Student: The target is an anti-sigma factor from Nocardia: MSERVSESVTETTTVAVTVPATPEQLTMLRALAETVLLIADFGLDEVTDIRLALDEIATVLLQDAVPESTISCAFTYREGVLKAVIQAVGRSETEVGAGSFGWHIVQTLTDSVTATRAPFDAAVDGYPTVVEFVWARGELDEQ

The starting antibody Fv, each chain numbered sequentially, is: VH: QITLKESGPTLVKPTQTLTLTCTFSGFSLDTVLMRLSWIRQPPGKALEWLASILYNDMKAYNPSLKSRLTVTKDTSKNQVVLTMTNMDPVDTATYYCARIDDYVPDYWGQGTLVTVSS VL: DIQMTQSPSSLSTSVGDRVTITCRASQDLYFFLAWYQQKPGKAPKLLIYDAKYLESGVASRFSGSGSGTDFTFTISSLQPEDVATYFCQQTLTVLLTFGQGTKLEIK

Predicted complex (target, then binder):
């Protein structure tokens, strides 16, 4: 047996959700993120900044979303580091967040962010898109 | 219990399209963290990730190869299919399919050697 | 892209010796690193995930350490069945990237 992982030994918390790619669903995504952050005992300032980063990512993705598509978020916390994976299907071929001030905010707030856009895919009628960011919990505040 | 097996041609001519099938059992592609991926290894060289596919048809491709790659799945058959166009002798490699749990390939197929030559 | 560089590229040593292999990343991976063993003609086998945790069923002579950009893989006492190529992999992003490998042989 080599089942990995998220249930393994220690402080691993993994939660995920898939919802319709509509602006109304931002509340669900925020609630998921806040729940993970509270369980992982992030500081209130960190919760605010991570939520801001998520809001900006989701806004960029939803503005470009294929109608009737979905947006998925997965949050994994372990060993003091949050990793977030946000996935959606975009209508356009352009780079995620090109020319967006909100995207610049994400890059400034997170410890790292990566966006990947696949070629057009007829099965989902658009461009599959993955955005990932990492956040290391507040050792700066505790030192 | 968890198995993955690659099938398809072992010899391909330059410019042809390669189609490989991964048949898997003992798990389902049913969570946002579980992916099935194609990874290749040229003889004597490093492993190179090609593509991943998720339960909801979300896909990711190696940027240097993305124009040549297509990955699809058939959930009813527990199969994932890789198509790679315009094959060249430099694409000669062993092609693996692997299950990925949070970007960690933890189960691999045996691999299939694909040789590209005239 | 994250680049992974292993050292040494090959190593020949005796049964019972301590083996150390290093992996360097071009950017901070935190602990998002895995180590694999690959025997000739076989698929890779996961040994260590999150830099330091042993995969189930892996012998305790294998260990990993490090974080950030510098990581170390150790075999405390080399056994004959450990002849293989070992490589690291960053697990931080969807763009999976592998080290070039370290070929381990017994004298």
């Amino acid at each position: 047996m080599s089942e990995r992982v998220s249930e393994s030994v220690t402080e691993t918390t993994t939660v995920a959700v898939t919802v319709p790619a509509t602006p109304e669903q931002l509340t669900m995504l925020r609630a998921l993120a806040e729940t993970v952050l509270l369980i992982a005992d992030f500081g209130l300032d960190e919760v605010t900044d991570i939520r801001l980063a998520l809001d900006e990512i989701a806004t960029v993705l939803l503005q470009d979303a294929v109608p009737e598509s979905t947006i998925s978020c997965a949050f994994t916390y372990r060993e003091g580091v949050l990793k977030a994976v946000i996935q959606a299907v975009g209508r356009s071929e352009t780079e995620v967040g090109a020319g967006s001030f909100g995207w610049h905010i994400v890059q400034t707030l997170t410890d790292s962010v990566t966006a990947t856009r696949a070629p057009f895919d007829a099965a989902v009628d658009g461009y599959p898109t993955v955005v990932e960011f990492v956040w290391a919990r507040g050792e700066l505040d505790e030192q | 219990q968890i198995t993955l097996k690659e099938s398809g041609p072992t010899l391909v001519k330059p410019t042809q399209t390669l189609t490989l099938t991964c048949t898997f059992s003992g798990f389902s592609l049913d969570t946002v963290l579980m992916r099935l991926s194609w990874i290749r290894q040229p003889p004597g060289k490093a492993l190179e990730w090609l593509a991943s596919i998720l339960y909801n048809d979300m896909k990711a491709y190696n940027p240097s190869l993305k124009s040549r790659l297509t990955v699809t799945k058939d959930t009813s058959k527990n199969q994932v299919v890789l198509t790679m166009t315009n094959m060249d002798p430099v694409d000669t490699a062993t092609y693996y399919c692997a299950r990925i749990d949070d970007y960690v390939p933890d189960y691999w197929g045996q691999g299939t050697l694909v040789t590209v030559s005239s | 892209d994250i680049q992974m560089t292993q050292s040494p590229s090959s190593l020949s040593t005796s049964v019972g010796d301590r083996v150390t292999i290093t992996c360097r990343a071009s950017q901070d991976l935190y602990f998002f690193l895995a180590w694999y063993q690959q025997k000739p003609g076989k698929a890779p086998k996961l040994l260590i995930y999150d830099a330091k945790y042993l995969e189930s069923g892996v012998a305790s002579r294998f260990s990993g350490s490090g974080s950030g950009t510098d990581f170390t893989f150790t075999i405390s006492s080399l056994q004959p069945e450990d002849v293989a190529t070992y490589f690291c992999q960053q697990t931080l992003t969807v763009l999976l990237t592998f080290g070039q490998g370290t070929k381990l042989e017994i004298k």

Tutor: All structures and binding effects here are computed, and none has been tested experimentally.

Student: The first step swaps heavy tyrosine 103 to lysine and light phenylalanine 31 to asparagine. In CDR-H3, Tyr103 touches target Lys83 and hydrogen-bonds to Glu132; in CDR-L1, Phe31 lies against target Arg78, Glu79 and Val81. Is this an improvement?

Tutor: No, it's predicted to be a large step backward, with no reliable binding pose. Lysine may repel target Lys83, and both rings are lost, but the effects can't be separated.

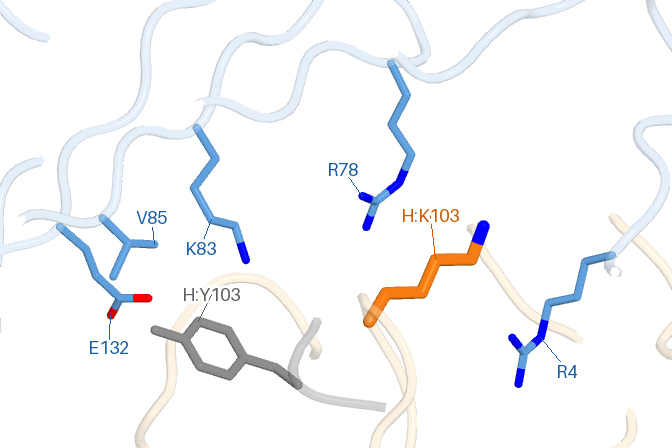
Heavy tyrosine 103 to lysine near target Lys83 and Glu132, with the old side chain gray, the new orange and target residues blue. Here and below, any dashes link polar atoms that lie close in one sampled model; only those that persist from model to model count as bonds in the text.

Student: Next come light tyrosine 49 to leucine and tyrosine 53 to tryptophan. Framework Tyr49 has no steady contact, while Tyr53 in CDR-L2 hydrogen-bonds to target Glu79. What is the consequence?

Tutor: Predicted binding is essentially unaltered, so the start remains the running best. Leu49 stays uninvolved, and Trp53 rests against target Thr10 and Arg78, perhaps offsetting the lost hydrogen bond.

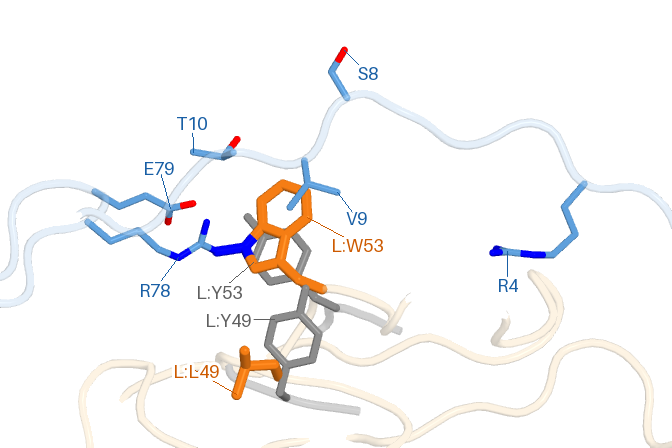
Light tyrosine 53 to tryptophan and tyrosine 49 to leucine, with target Thr10, Arg78 and Glu79.

Student: Evaluate light phenylalanine 31 to tyrosine, beside target Arg78, with light tyrosine 49 to lysine: better, worse or equivalent?

Tutor: A better predicted binder, and the new running best. Tyr31 keeps contact with target Arg78 and Val81 and adds a hydrogen bond to Arg78's backbone. Lys49 finds no steady partner, so the hydroxyl is a plausible contributor, though it isn't isolated.

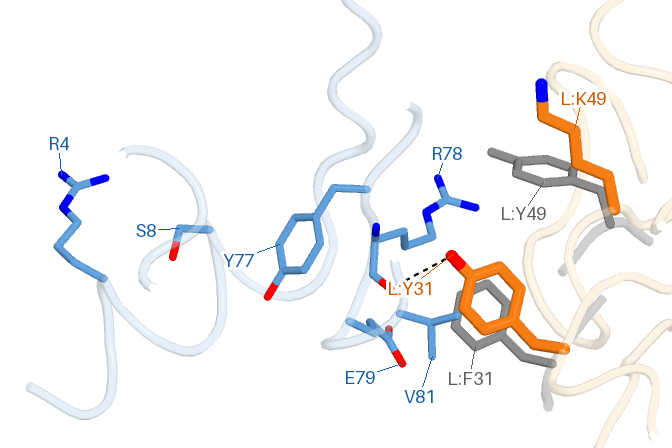
Light phenylalanine 31 to tyrosine and tyrosine 49 to lysine, with target Arg78, Glu79 and Val81.

Student: Heavy Val32 in CDR-H1 now touches target Ser72 and makes a backbone hydrogen bond to Gln87; light Phe32 in CDR-L1 covers target Val81 and Lys83. What do heavy valine 32 to arginine and light phenylalanine 32 to glutamate do to the complex?

Tutor: They weaken it greatly in the model, leaving no trustworthy pose. Either charge may be costly where a nonpolar side chain sat.

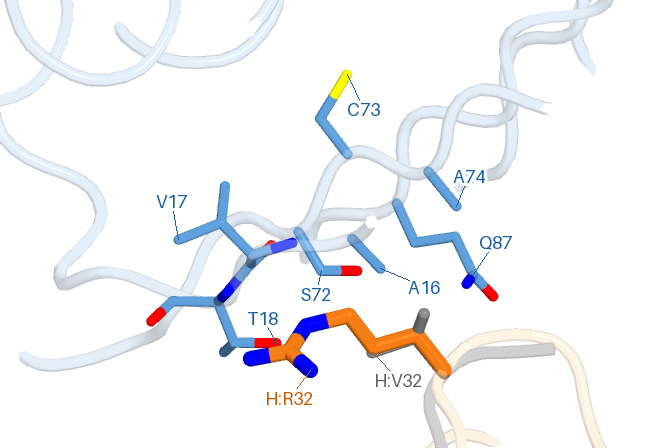
Heavy valine 32 to arginine, laid onto the earlier pose, with target Ala16, Ser72 and Gln87.

Student: Take heavy lysine 59 to glutamate, light tyrosine 53 to phenylalanine and light leucine 92 to valine. Lys59 in CDR-H2 forms a salt bridge with target Asp121, Tyr53 bonds to target Glu79, and Leu92 in CDR-L3 only grazes the target. Any improvement?

Tutor: No, a large predicted setback, without a dependable pose. Glutamate facing target Asp121 could be repulsive, though the light swaps may also matter.

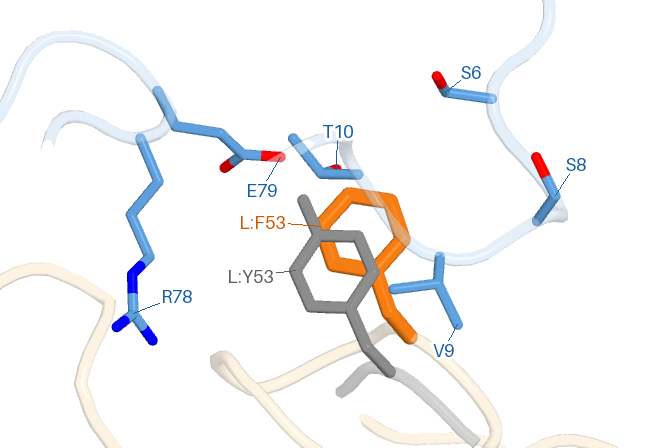
Light tyrosine 53 to phenylalanine, with target Arg78 and Glu79.

Student: Summarise light phenylalanine 32 to methionine alone, over target Val81 and Lys83.

Tutor: Reduced predicted binding. Met32 keeps Lys83 but loses Val81, suggesting that a flexible chain covers this patch less well than a flat ring.

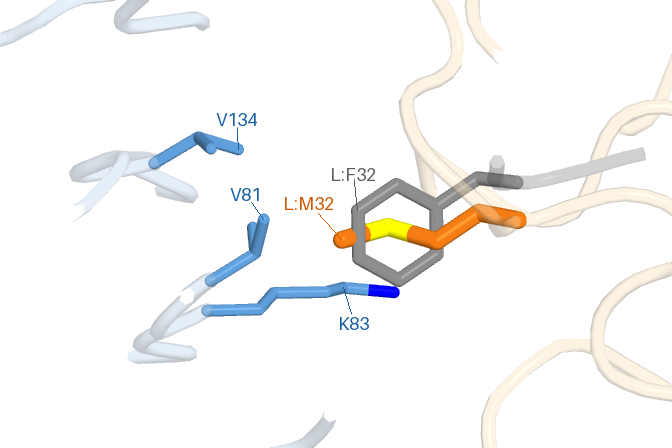
Light phenylalanine 32 to methionine, with target Val81 and Lys83.

Student: Heavy Asp102 in CDR-H3 forms a salt bridge with target Lys83. How does aspartate 102 to tyrosine rate?

Tutor: A far worse predicted binder, with no convincing pose. Losing the negative charge, adding bulk, or both probably explains it.

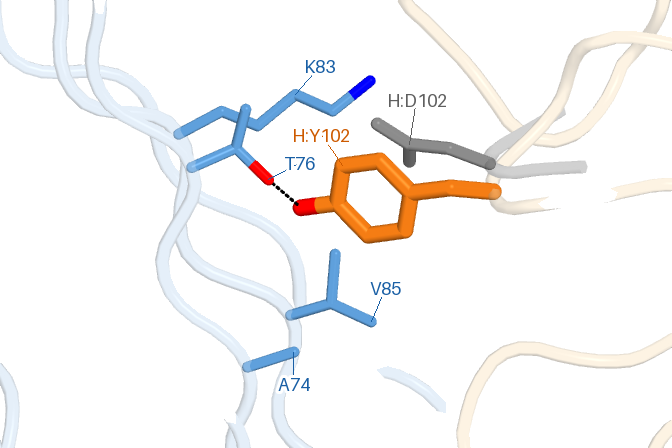
Heavy aspartate 102 to tyrosine, with target Thr76 and Lys83.

Student: What about heavy tyrosine 103 to lysine with light tyrosine 31 to tryptophan? Tyr103 contacts target Val85 and Glu132, and Tyr31 bonds to target Arg78's backbone.

Tutor: The modelled complex weakens sharply, and its pose is uncertain. Both variants carrying Lys103 fare badly, casting suspicion on it, but both also alter light position 31.

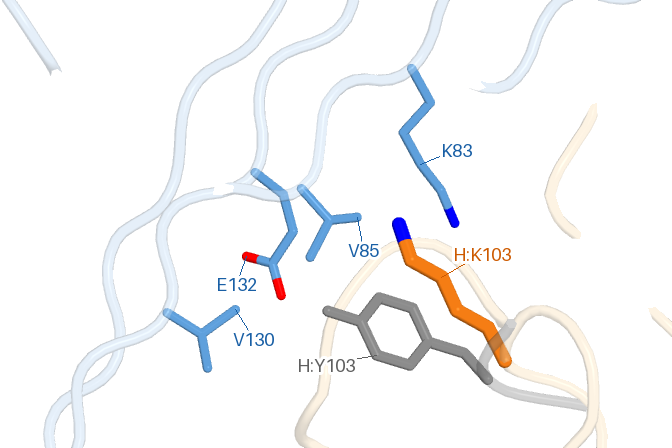
Heavy tyrosine 103 to lysine, laid onto the earlier pose, with target Lys83, Val85 and Glu132.

Student: Does heavy aspartate 102 to tyrosine improve on the running best when paired with light valine 94 to asparagine? Val94 in CDR-L3 touches target Thr116 and Val130, with a backbone hydrogen bond to Glu132.

Tutor: No, predicted binding falls steeply, and no clear pose emerges. Tyr102 does that alone, so this says little about Asn94.

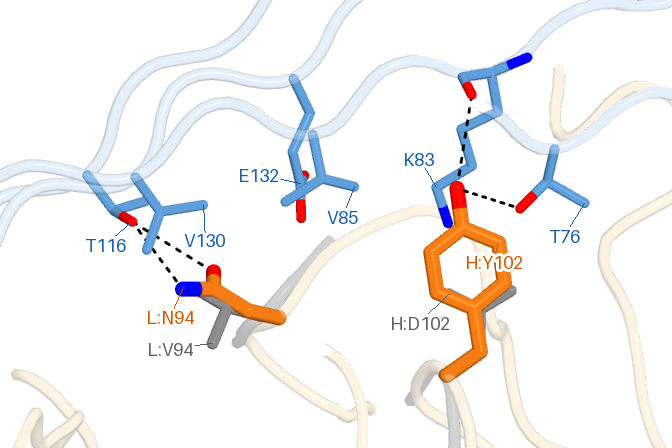
Light valine 94 to asparagine and heavy aspartate 102 to tyrosine, with target Lys83, Thr116 and Glu132.

Student: Next are heavy aspartate 102 to glutamate, light tyrosine 53 to lysine and light leucine 92 to asparagine. Asp102 pairs with target Lys83, which Leu92 brushes, and Tyr53 contacts target Arg78 and Glu79. The consequence?

Tutor: Greatly reduced predicted binding, with no reliable placement. Glutamate keeps the charge but may be too long, and Lys53 may repel target Arg78. No single swap can be blamed.

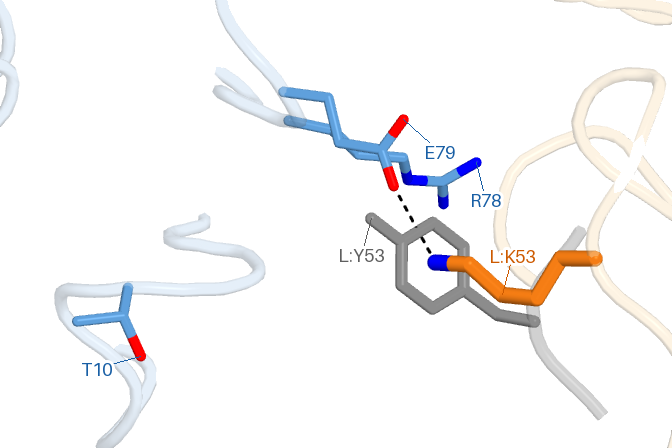
Light tyrosine 53 to lysine, with target Arg78 and Glu79.

Student: Evaluate heavy methionine 58 to phenylalanine with lysine 59 to asparagine. In CDR-H2, Met58 lies against target Gln87, Ala88, Val89 and Pro128, while Lys59 pairs with target Asp121.

Tutor: Predicted to be equivalent, so neither is kept. Phe58 retains those contacts except Pro128, and Asn59 hydrogen-bonds to Asp121, apparently an adequate substitute.

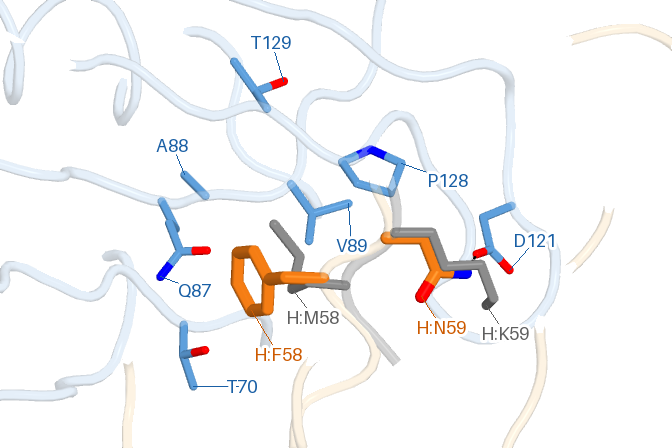
Heavy methionine 58 to phenylalanine and lysine 59 to asparagine, with target Gln87, Val89 and Asp121.

Student: Light Tyr30 in CDR-L1 hydrogen-bonds to target Asp111's backbone and touches Ser112 and Val134. What does tyrosine 30 to phenylalanine do?

Tutor: It strengthens the modelled complex and becomes the running best. Phe30 loses the bond but keeps those neighbours and adds target Ala136. This partly nonpolar patch seems to value ring packing over a hydroxyl.

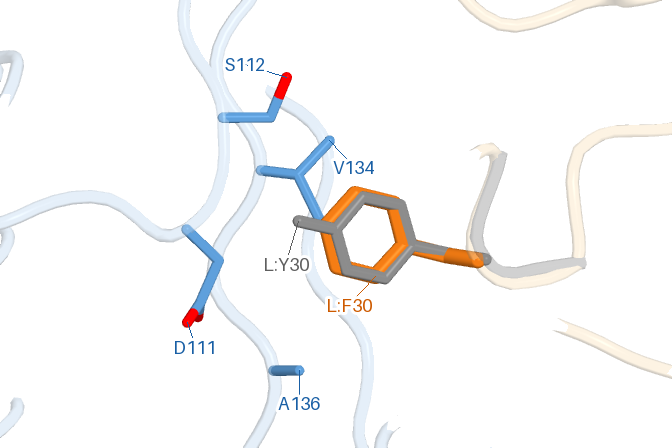
Light tyrosine 30 to phenylalanine, with target Asp111, Val134 and Ala136.

Student: Now heavy valine 32 to isoleucine, light tyrosine 31 to phenylalanine and light threonine 93 to serine. On the target, Val32 contacts Ser72 and Gln87, Tyr31 bonds to Arg78, and Thr93 in CDR-L3 touches Thr114. An improvement?

Tutor: No, a predicted step backward. Ile32 gains target Ala16, Cys73 and Ala74, but Phe31 lacks the hydrogen bond and Ser93 loses Thr114. Those losses may outweigh the added packing.

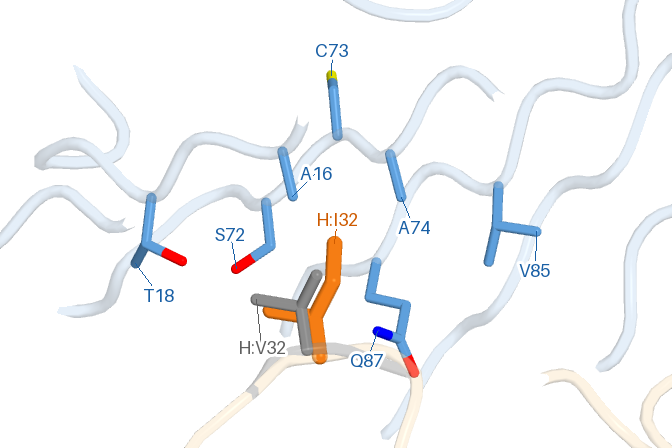
Heavy valine 32 to isoleucine, with target Ala16, Ser72 and Ala74.

Student: Summarise heavy tyrosine 55 to tryptophan, light lysine 49 to tyrosine and light threonine 91 to aspartate. Tyr55 in CDR-H2 skims target Thr18, Lys49 has no steady partner, and Thr91 in CDR-L3 makes a backbone hydrogen bond to target Lys83.

Tutor: Enhanced predicted binding, and all are carried forward. The pose shifts, and Trp55 settles against target Val85 and Gln87, with a backbone hydrogen bond to the latter. Tyr49 and Asp91 only graze the target. The larger ring may drive the gain, but no variant isolates it.

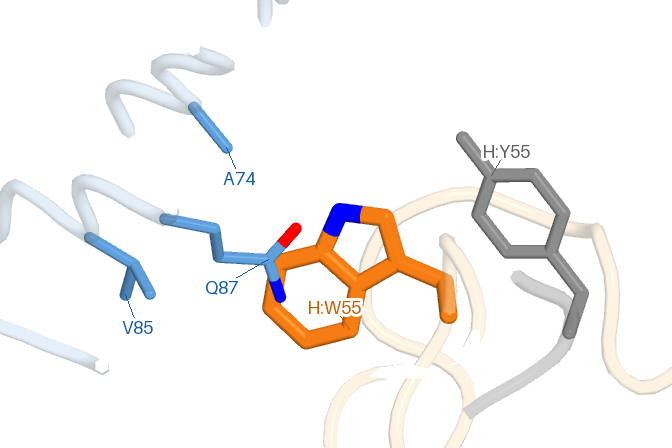
Heavy tyrosine 55 to tryptophan, the old binder laid onto the new pose, with target Val85 and Gln87.

Student: Heavy Met58 now touches target Gln87 and Pro128. Is methionine 58 to serine better, worse or equivalent?

Tutor: Equivalent in the predictions, so methionine stays. Ser58 still touches Gln87, suggesting that bulk matters little here.

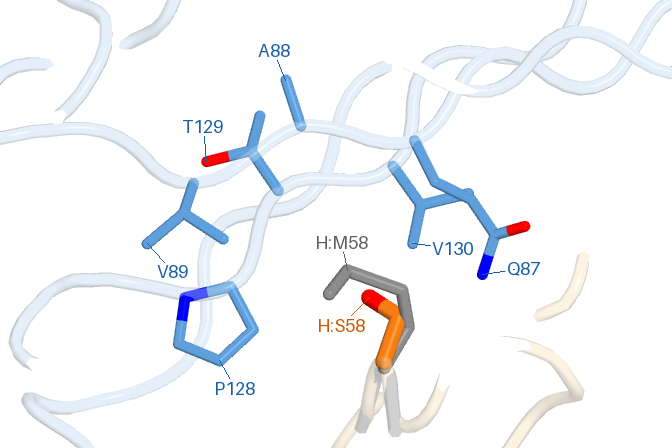
Heavy methionine 58 to serine, with target Gln87 and Pro128.

Student: Which design is best overall?

Tutor: The one with heavy Trp55 and light Phe30, Tyr31 and Asp91, predicted to bind far better than the start: VH: QITLKESGPTLVKPTQTLTLTCTFSGFSLDTVLMRLSWIRQPPGKALEWLASILWNDMKAYNPSLKSRLTVTKDTSKNQVVLTMTNMDPVDTATYYCARIDDYVPDYWGQGTLVTVSS VL: DIQMTQSPSSLSTSVGDRVTITCRASQDLFYFLAWYQQKPGKAPKLLIYDAKYLESGVASRFSGSGSGTDFTFTISSLQPEDVATYFCQQDLTVLLTFGQGTKLEIK

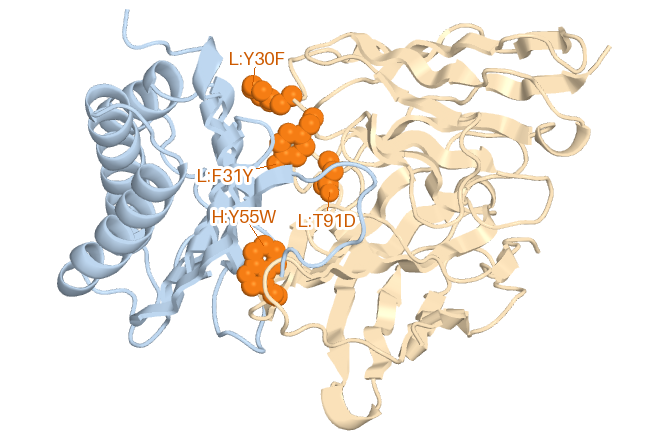
The final complex, target pale blue and binder pale orange, with side chains that differ from the start as orange spheres.

Student: What does this target want from a binder?

Tutor: The predictions favor aromatic rings in light CDR-L1: Phe30 against target Val134 and Ala136, Tyr31 hydrogen-bonding to target Arg78, and Phe32 over target Lys83. Heavy Trp55 appears to suit target Val85 and Gln87.

They also favor matched charges: heavy Asp102 near target Arg78 or Lys83, depending on the pose, and light Asp50 beside target Arg78. Heavy position 59 accepts lysine or asparagine opposite target Asp121, and heavy position 58 is tolerant.

They disfavor tyrosine at heavy 102 and removing the ring at light 32. Less certainly, since these swaps come with others, they argue against positive charges at heavy 32 and 103 and a negative one at heavy 59.